# A minibinder against the tryptophan face of an Akkermansia glycosyltransferase

A tryptophan sits in the middle of this site, on a helix lined with methionine and leucine. The target is a glycosyltransferase family 4 protein from Akkermansia, possibly a single domain of it, and the binder is a 64-residue minibinder with three helices.

Target sequence: GVPTPEPVGGRLTQEKGVLPLVQAWERLAPPGRTLYLMGDGPLRGELERYVASRRLESIRLTGFIPHEEQGAVRAACGLAVAPSLWEETFGMVVLESWLHGTPVIVTPRGGLPELISHGRNGWIAREPSADALAETLRTALEEEERWPSMGAHGQQLLSSTYSPAAWLQSMGSLLEELRLFRQSPNITAS

Starting binder: MSEREEAFRDGFIRWTQGFVRSGFITEDEKREALAEFDRLSDELREDVGMTDDEIVELYRRQMR

Predicted complex (target, then binder):
Amino acid sequence: GVPTPEPVGGRLTQEKGVLPLVQAWERLAPPGRTLYLMGDGPLRGELERYVASRRLESIRLTGFIPHEEQGAVRAACGLAVAPSLWEETFGMVVLESWLHGTPVIVTPRGGLPELISHGRNGWIAREPSADALAETLRTALEEEERWPSMGAHGQQLLSSTYSPAAWLQSMGSLLEELRLFRQSPNITAS
Amino acid sequence: MSEREEAFRDGFIRWTQGFVRSGFITEDEKREALAEFDRLSDELREDVGMTDDEIVELYRRQMR
């Protein structure tokens, strides 16, 4: 099946962009594919009614899945989607997907687009709308044979460029530069 | 520590826990990374004089 968006903490809210994703899936209607929506939240009832009323049998709401299990679910699906309308610190969906060798579709929010090399380790929808998500999903589904190598590329980036150790080393270097700048003689202006 | 800085720190914890779950680092390495994260935050605040918001913005820029 096709991977689901992940509302961290199990909340399905409008701010997480779940409804545009459901609408994108409805418009695309890819045969033989299943979209899994992980989590729970205030939108669950509305989403269940929407899915049922429109007979979207290829969409499954899983309910709450513990955070530590979500990466394996994404890996079993092969592709992850993070349609969030909110900026995410550290891009947890991207990182968890890549740690399990799974490519990801994101929307253009904050720092998340900078991690994605479009078409190499994931995809960036041009905007967080149903039309844009459908366009991007279509592209990704047409390239399913490339998903494992794309996920592996993301995983390689995490082990080399975007690891916790690499980030902390960069921050330590920056701190040292700031200390030297603060200690440098400056022309005083009054 | 501000709510914004606490949220960023919680994100860092979840990030490093993902690396532990996937076998890329050990629990000891995660613990050391968090201690270093806290040390850098304290030094940016105390030695450089940055506000909590400035520290979070600096960290976000380094998440390239």

The tryptophan is target W167, and all three binder helices touch it. Target M171, L174, L175 and L178 continue the greasy surface in one direction, while F90, L95, L99 and P164 spread out in another. Residues numbered up to 64 below belong to the binder, and higher numbers to the target.

Every binding verdict here comes from evaluating the interface of a predicted structure, so structures and outcomes alike are computed, not measured. Each mutant is made from the working design, the best so far, and compared with it.

## The methionine and leucine stripe

The first mutant is R21M+L40A+L58F. R21 touches target E68 and forms a salt bridge with E96, L40 lies on M171 and L175, and L58 lies on M171 and L174. The mutant ranks far lower, and its position on the target cannot be modelled reliably. A lost charge pair, a hollow left by alanine and crowding by phenylalanine are all plausible causes.

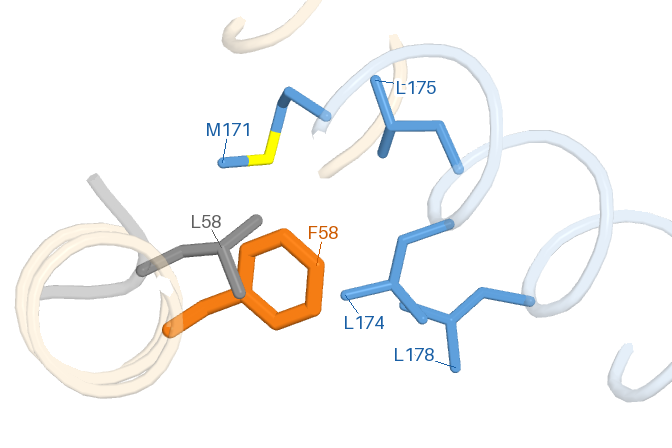
Binder L58F beside target M171, L174, L175 and L178, with the old side chain in gray, the new one in orange and target residues in blue. The close-ups each come from a single predicted structure, whose polar contacts are dashed; a bond that most other predictions lack is treated as absent in the text.

R21Q+L44Y+M63L alters the same salt bridge, along with L44, which rests on target L175, and M63, which meets F90 and W167. The ranking is essentially unchanged, so the starting design stays. Y44 spreads over M171, L175 and L178 and hydrogen-bonds to the backbone of M171 and L175. L63 keeps the methionine's partners, while Q21 loses the bridge and only grazes E68. Gains and losses may cancel.

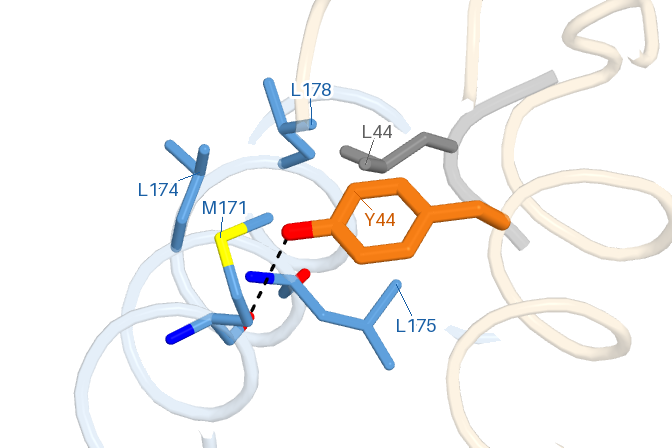
Binder L44Y with target M171, L174, L175 and L178.

## The aromatic face of the first helix

In F8H+F19L+E36V+L44F, the outgoing F8 touches target T89, F90 and W167, and F19 spans L99, L158, S163 and P164. E36 lies against L168, and L44 against L175. The predicted effect is negative. H8 hydrogen-bonds to T89 but leaves W167, and L19 reaches only L99 and P164. V36 stays on L168, and F44 adds M171 and L178. The coverage lost with the two original phenylalanines probably outweighs these gains.

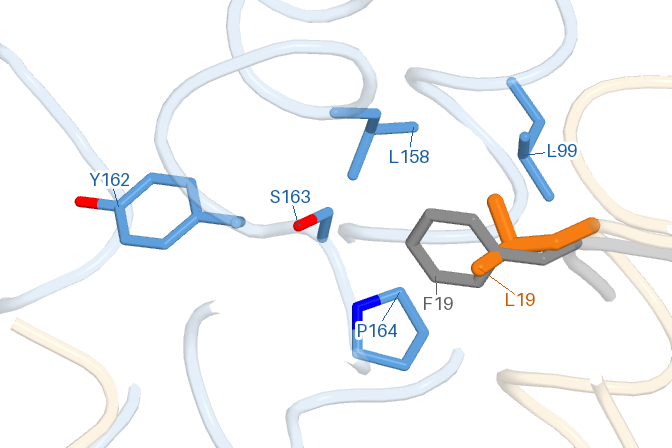
Binder F19L with target L99, L158, Y162, S163 and P164.

F12K+Q62Y changes residues on either side of the target tryptophan. F12 contacts F90, W167 and L168. Q62 lies along W167, M171 and L174, with a hydrogen bond to S170 and a backbone hydrogen bond to W167. The pair is predicted to destabilize the complex greatly, and no dependable binding arrangement emerges. Lysine would put a charge among hydrophobic groups, and tyrosine may be too large for the glutamine's space.

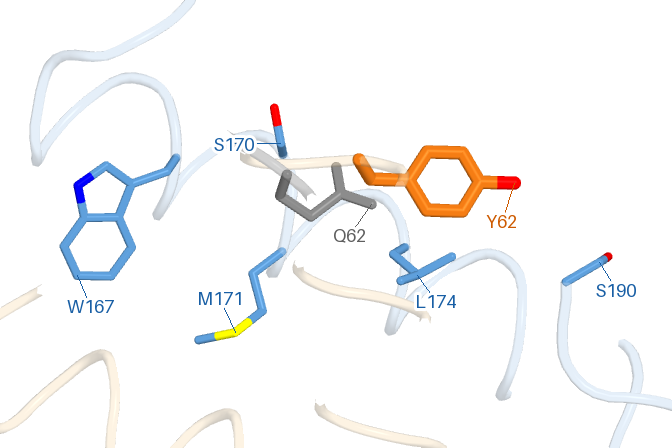
Binder Q62Y with target W167, S170, M171, L174 and S190.

## Around the tryptophan and the L99 patch

F37L+L58I replaces F37, which touches target W167, and L58, which touches M171 and L174. This mutant ranks higher and becomes the working design. L37 still meets W167, while I58 keeps only L174. Elsewhere, binder W15 leaves Y162 and Q62 loses its hydrogen bond to S170. The contacts do not explain the gain, though the new shapes might let the binder's helices settle together better.

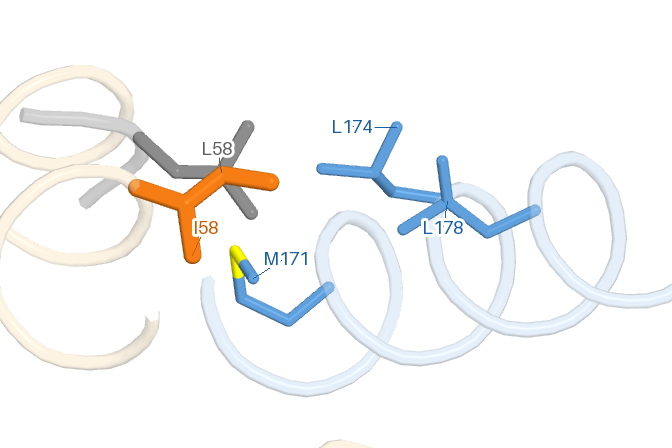
Binder L58I with target M171, L174 and L178.

T16S+F24L shortens two side chains: T16 rests on target P164, and F24, in the loop after the first helix, covers L99, Q155 and S159 in the starting model. The mutant ranks lower. S16 hardly reaches P164, L24 only brushes L99 and Q155, and binder L40 loses M171. Both replacements appear too small to fill the space they inherit.

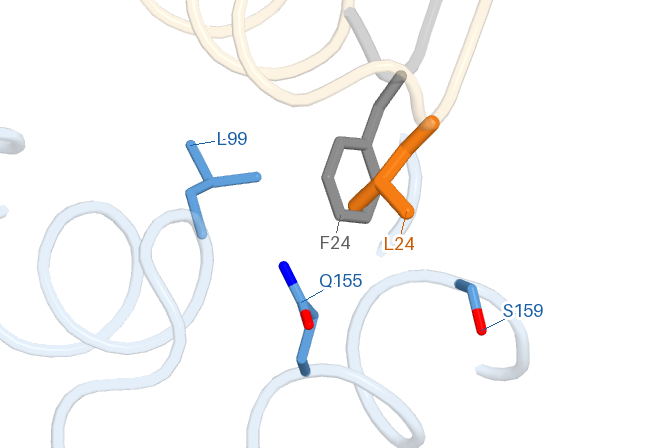
Binder F24L with target L99, Q155 and S159.

## The charged rim and the pocket by S170

Next is F8Y+A33L+E43Y+D47L. F8 sits on target T89, F90 and W167, and A33 is just within reach of L168. E43 touches L175, D47 makes a backbone hydrogen bond to R182, and both acids form salt bridges with R179. The predicted effect is strongly negative, with no trustworthy placement of the binder. Leaving R179 without its acidic partners is a likely cost, although added bulk at 8 or 33 could also be responsible.

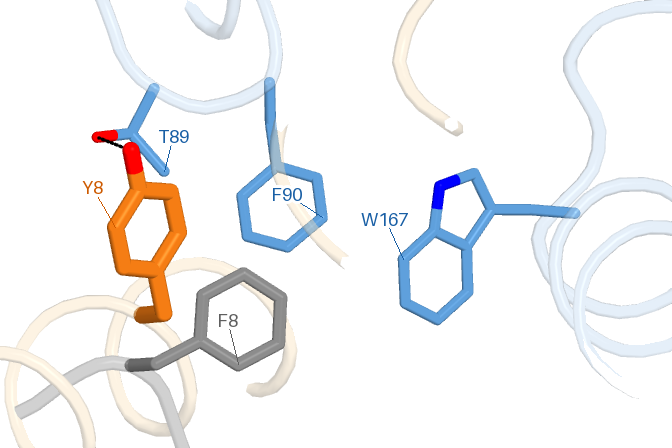
Binder F8Y with target T89, F90 and W167.

In G18A+V56A+Q62H, G18 only skims target L99, and V56 has no consistent target contact. Q62 lies on W167, M171 and L174 and keeps its backbone bond to W167. These changes are predicted to stabilize the complex and are carried forward. A18 now touches L95, and I58 regains M171. H62 retains the W167 bond and adds hydrogen bonds to S170 and the backbone of M171. Histidine's flat, polar ring seems suited to packing and bonding at once, while alanine favors a helix more than glycine does. Either could account for the gain.

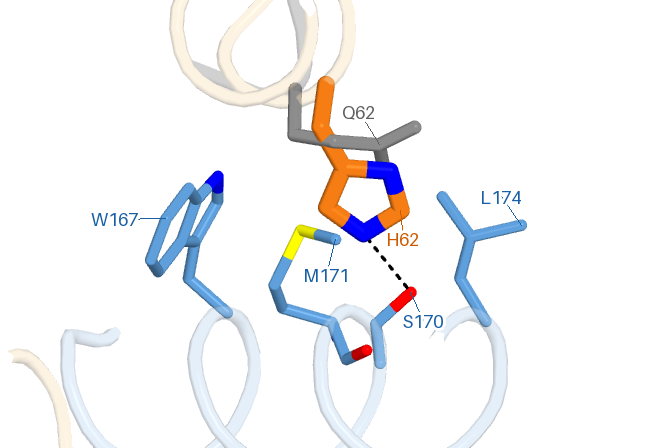
Binder Q62H with target W167, S170, M171 and L174.

W15V+H62M exchanges two rings for aliphatic side chains. W15 covers target F90, L95, S163 and P164, and H62 holds the contacts just described. The mutant ranks much lower, and the prediction cannot place it with confidence. Valine probably leaves much of the tryptophan's space empty, and methionine cannot reproduce the histidine's side-chain hydrogen bonds.

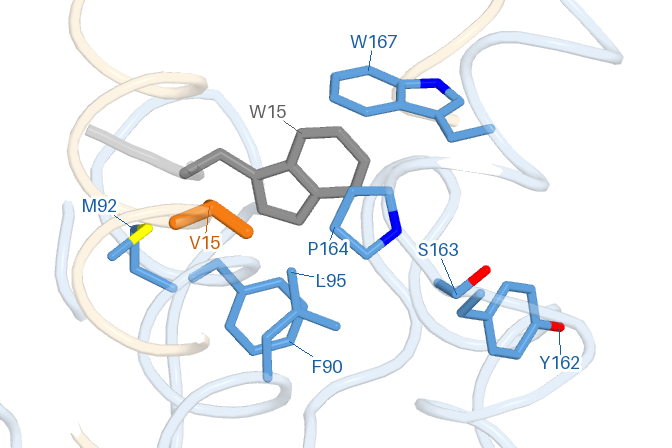
Binder W15V with target F90, M92, L95, Y162, S163, P164 and W167.

F24H+H62I changes the loop ring, seen on target L99, Q155 and S159, and the histidine bonded to S170 and M171. Here the predicted effect is negative. H24 holds only L99. I62 lies against W167, M171 and L174 without hydrogen bonds, and I58 slips off L174. Hydrophobic contact alone may be insufficient at 62, but the reduced coverage at 24 could matter as much.

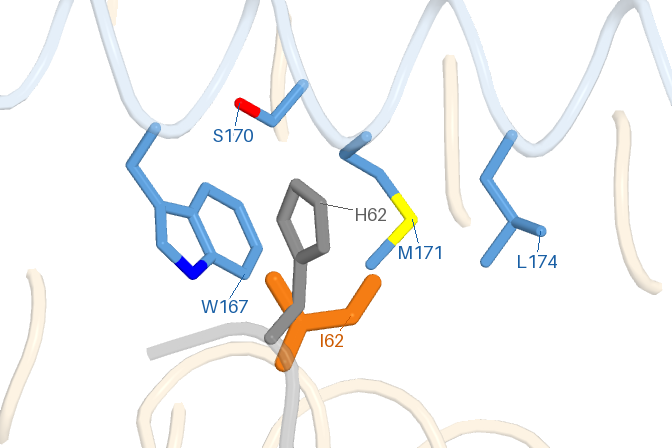
Binder H62I with target W167, S170, M171 and L174.

## The P164 contact and the edge by E96

E6R+T16L+E54D+Y59F includes two positions, E6 and E54, that make no lasting contact with the target. T16 touches P164, and Y59 touches W167 and M171. The mutant ranks higher and takes over as the working design. L16 and F59 keep the same partners, and R6 and D54 remain clear of the target. Binder W15 gains M92, while both W15 and F19 lose S163. Removing hydroxyl groups from greasy surroundings may help, but the contacts do not single out a cause.

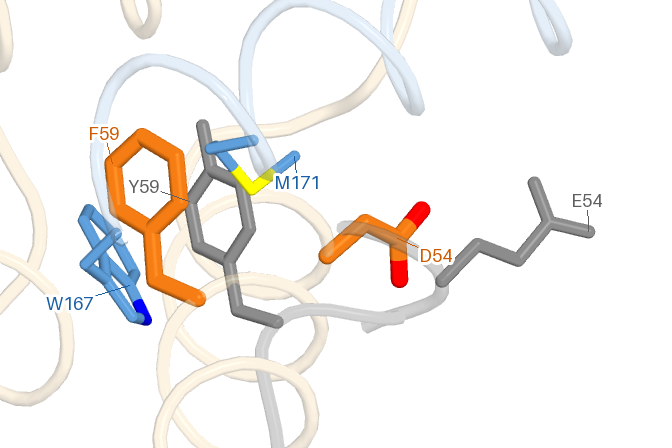
Binder Y59F and E54D with target W167 and M171.

F12A+R21S+F24Y+D47P reaches across the site. F12 meets target F90 and W167, R21 touches E68 and pairs with E96, F24 meets L99 and Q155, and D47 engages R179 and R182. A large destabilization is predicted, and the binder's placement becomes uncertain. The mutant gives up a central ring and charged partners at both edges, and proline may distort the second helix, so no change can be blamed alone.

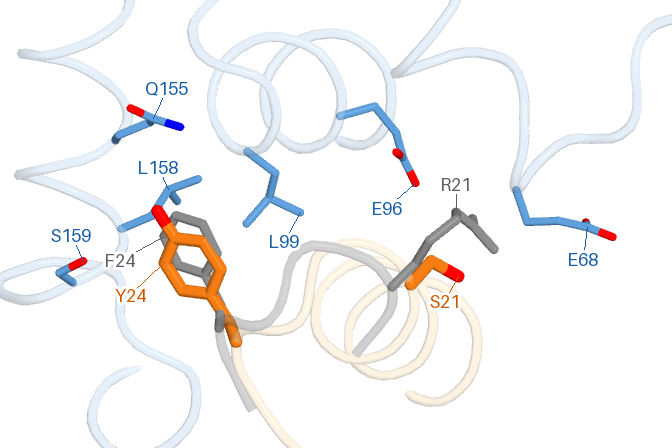
Binder F24Y and R21S with target E68, E96, L99, Q155, L158 and S159.

A18G+M50L removes the methyl group that touches target L95 and replaces a loop methionine with no regular target contact. It ranks below the working design. G18 only skims L99, and L50 stays off the target. Farther away, I58 loses L174, and H62 loses its packing on W167 and its bond to S170. This fits a benefit from alanine at 18, although M50L could be shifting the third helix.

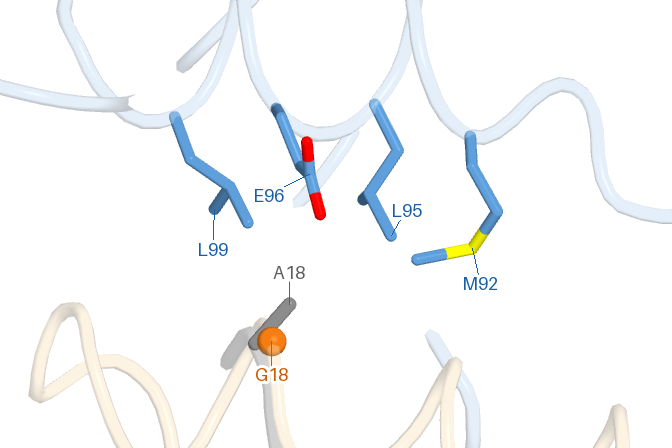
Binder A18G with target M92, L95, E96 and L99.

R21Q+A33V+E36I alters the arginine beside target E68 and E96, together with A33, which grazes L168, and E36, which rests on it. The predicted effect is very negative, and no reliable bound arrangement is found. R21Q appeared earlier in a mutant with an unchanged ranking, so suspicion falls partly on valine and isoleucine, whose branching can crowd a helix. The earlier mutant may, however, have compensated for the lost salt bridge.

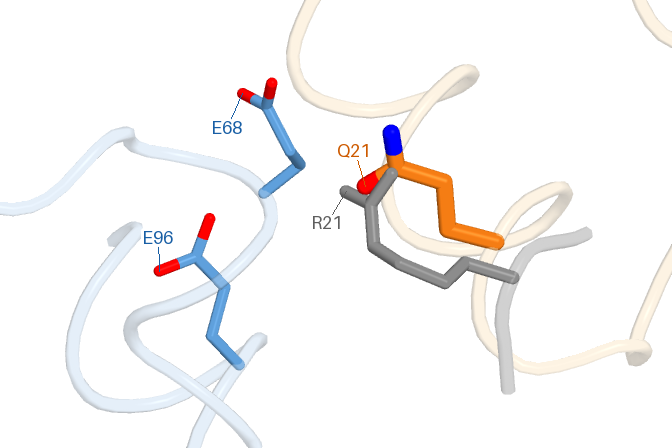
Binder R21Q with target E68 and E96.

## Both flanks of the tryptophan

F8I+F24L+I58K replaces F8 on target T89, F90 and W167, F24 on L99 and Q155, and I58 on L174. The mutant ranks far lower. I8 keeps only T89, L24 makes glancing contact with L99, L158 and S159, and K58 hardly touches M171. Binder W15 gains W167, but A18 leaves L95 and R64 loses a salt bridge with E114. Thinner hydrophobic packing across the site is the likely explanation.

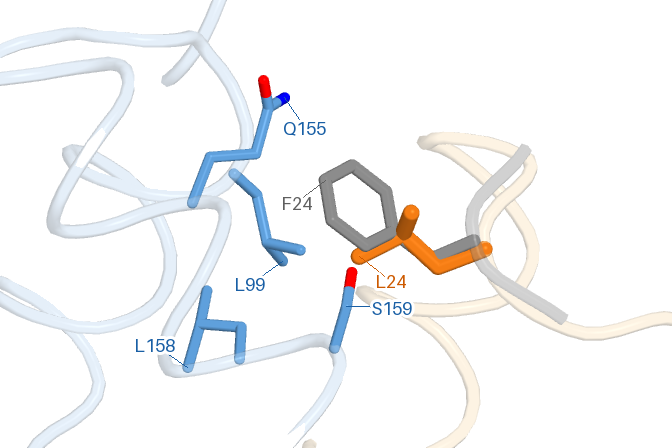
Binder F24L with target L99, Q155, L158 and S159.

A18L+H62F enlarges the alanine on target L95 and the histidine that lies against W167, S170 and M171. The changes are predicted to destabilize the complex severely. L18 points toward M92 and E96 instead of L95. F62 keeps the backbone bond to W167 and touches M171 and L174, but the other hydrogen bonds vanish. Binder F19 loses L95 and I58 loses L174, while W15 gains W167. Leucine may be too bulky at 18, and phenylalanine lacks the histidine's polar atoms.

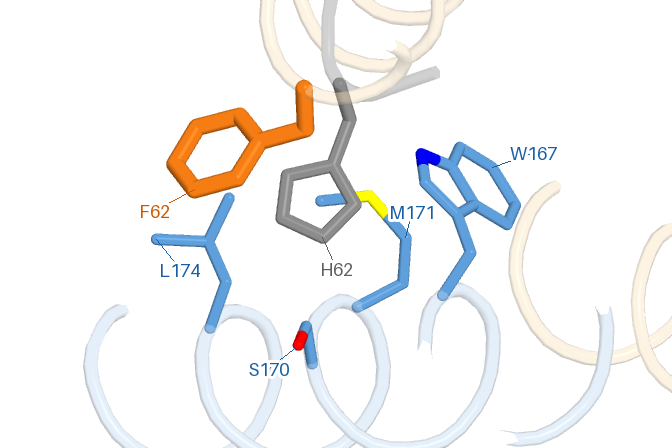
Binder H62F with target W167, S170, M171 and L174.

## The assembled interface

The best design combines F37L+L58I, G18A+V56A+Q62H and E6R+T16L+E54D+Y59F. It ranks far higher than the start, and its interface is predicted with confidence.

Final binder: MSERERAFRDGFIRWLQAFVRSGFITEDEKREALAELDRLSDELREDVGMTDDDIAEIFRRHMR

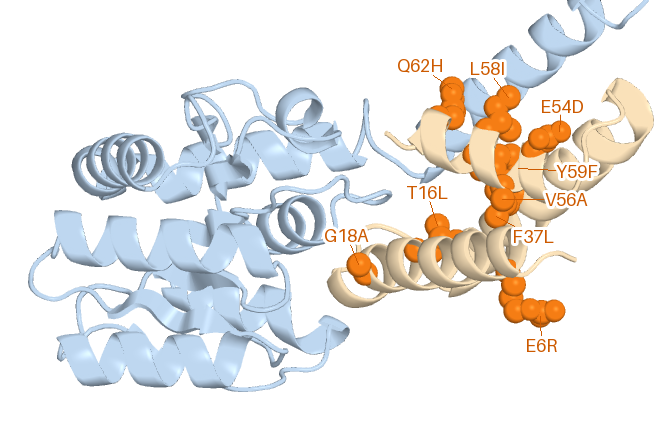
The whole final complex, with the target in pale blue, the binder in pale orange and side chains that differ from the start as orange spheres.

Because changes came in groups, preferences at single positions remain inferences. The predictions favor a hydrophobic collar around target W167 and F90, made of aromatic F8, F12 and F59 with L37 and M63. Large rings at 15, 19 and 24 cover the region around L95, L99 and P164, helped by leucine at 16 and a small alanine at 18. Aliphatic residues at 40, 44, 48 and 58 follow the stripe from M171 to L178, where 44 also seems to have room for tyrosine.

At 62, the predictions favor histidine, a compact ring that can hydrogen-bond to target S170 and the M171 backbone. At the edges, they favor keeping E43 and D47 opposite R179 and, less clearly, R21 opposite E96. They argue against shrinking the first helix's aromatics, putting lysine at 12 or 58, adding bulk at 33, going beyond alanine to leucine at 18, or placing a purely hydrophobic or oversized side chain at 62.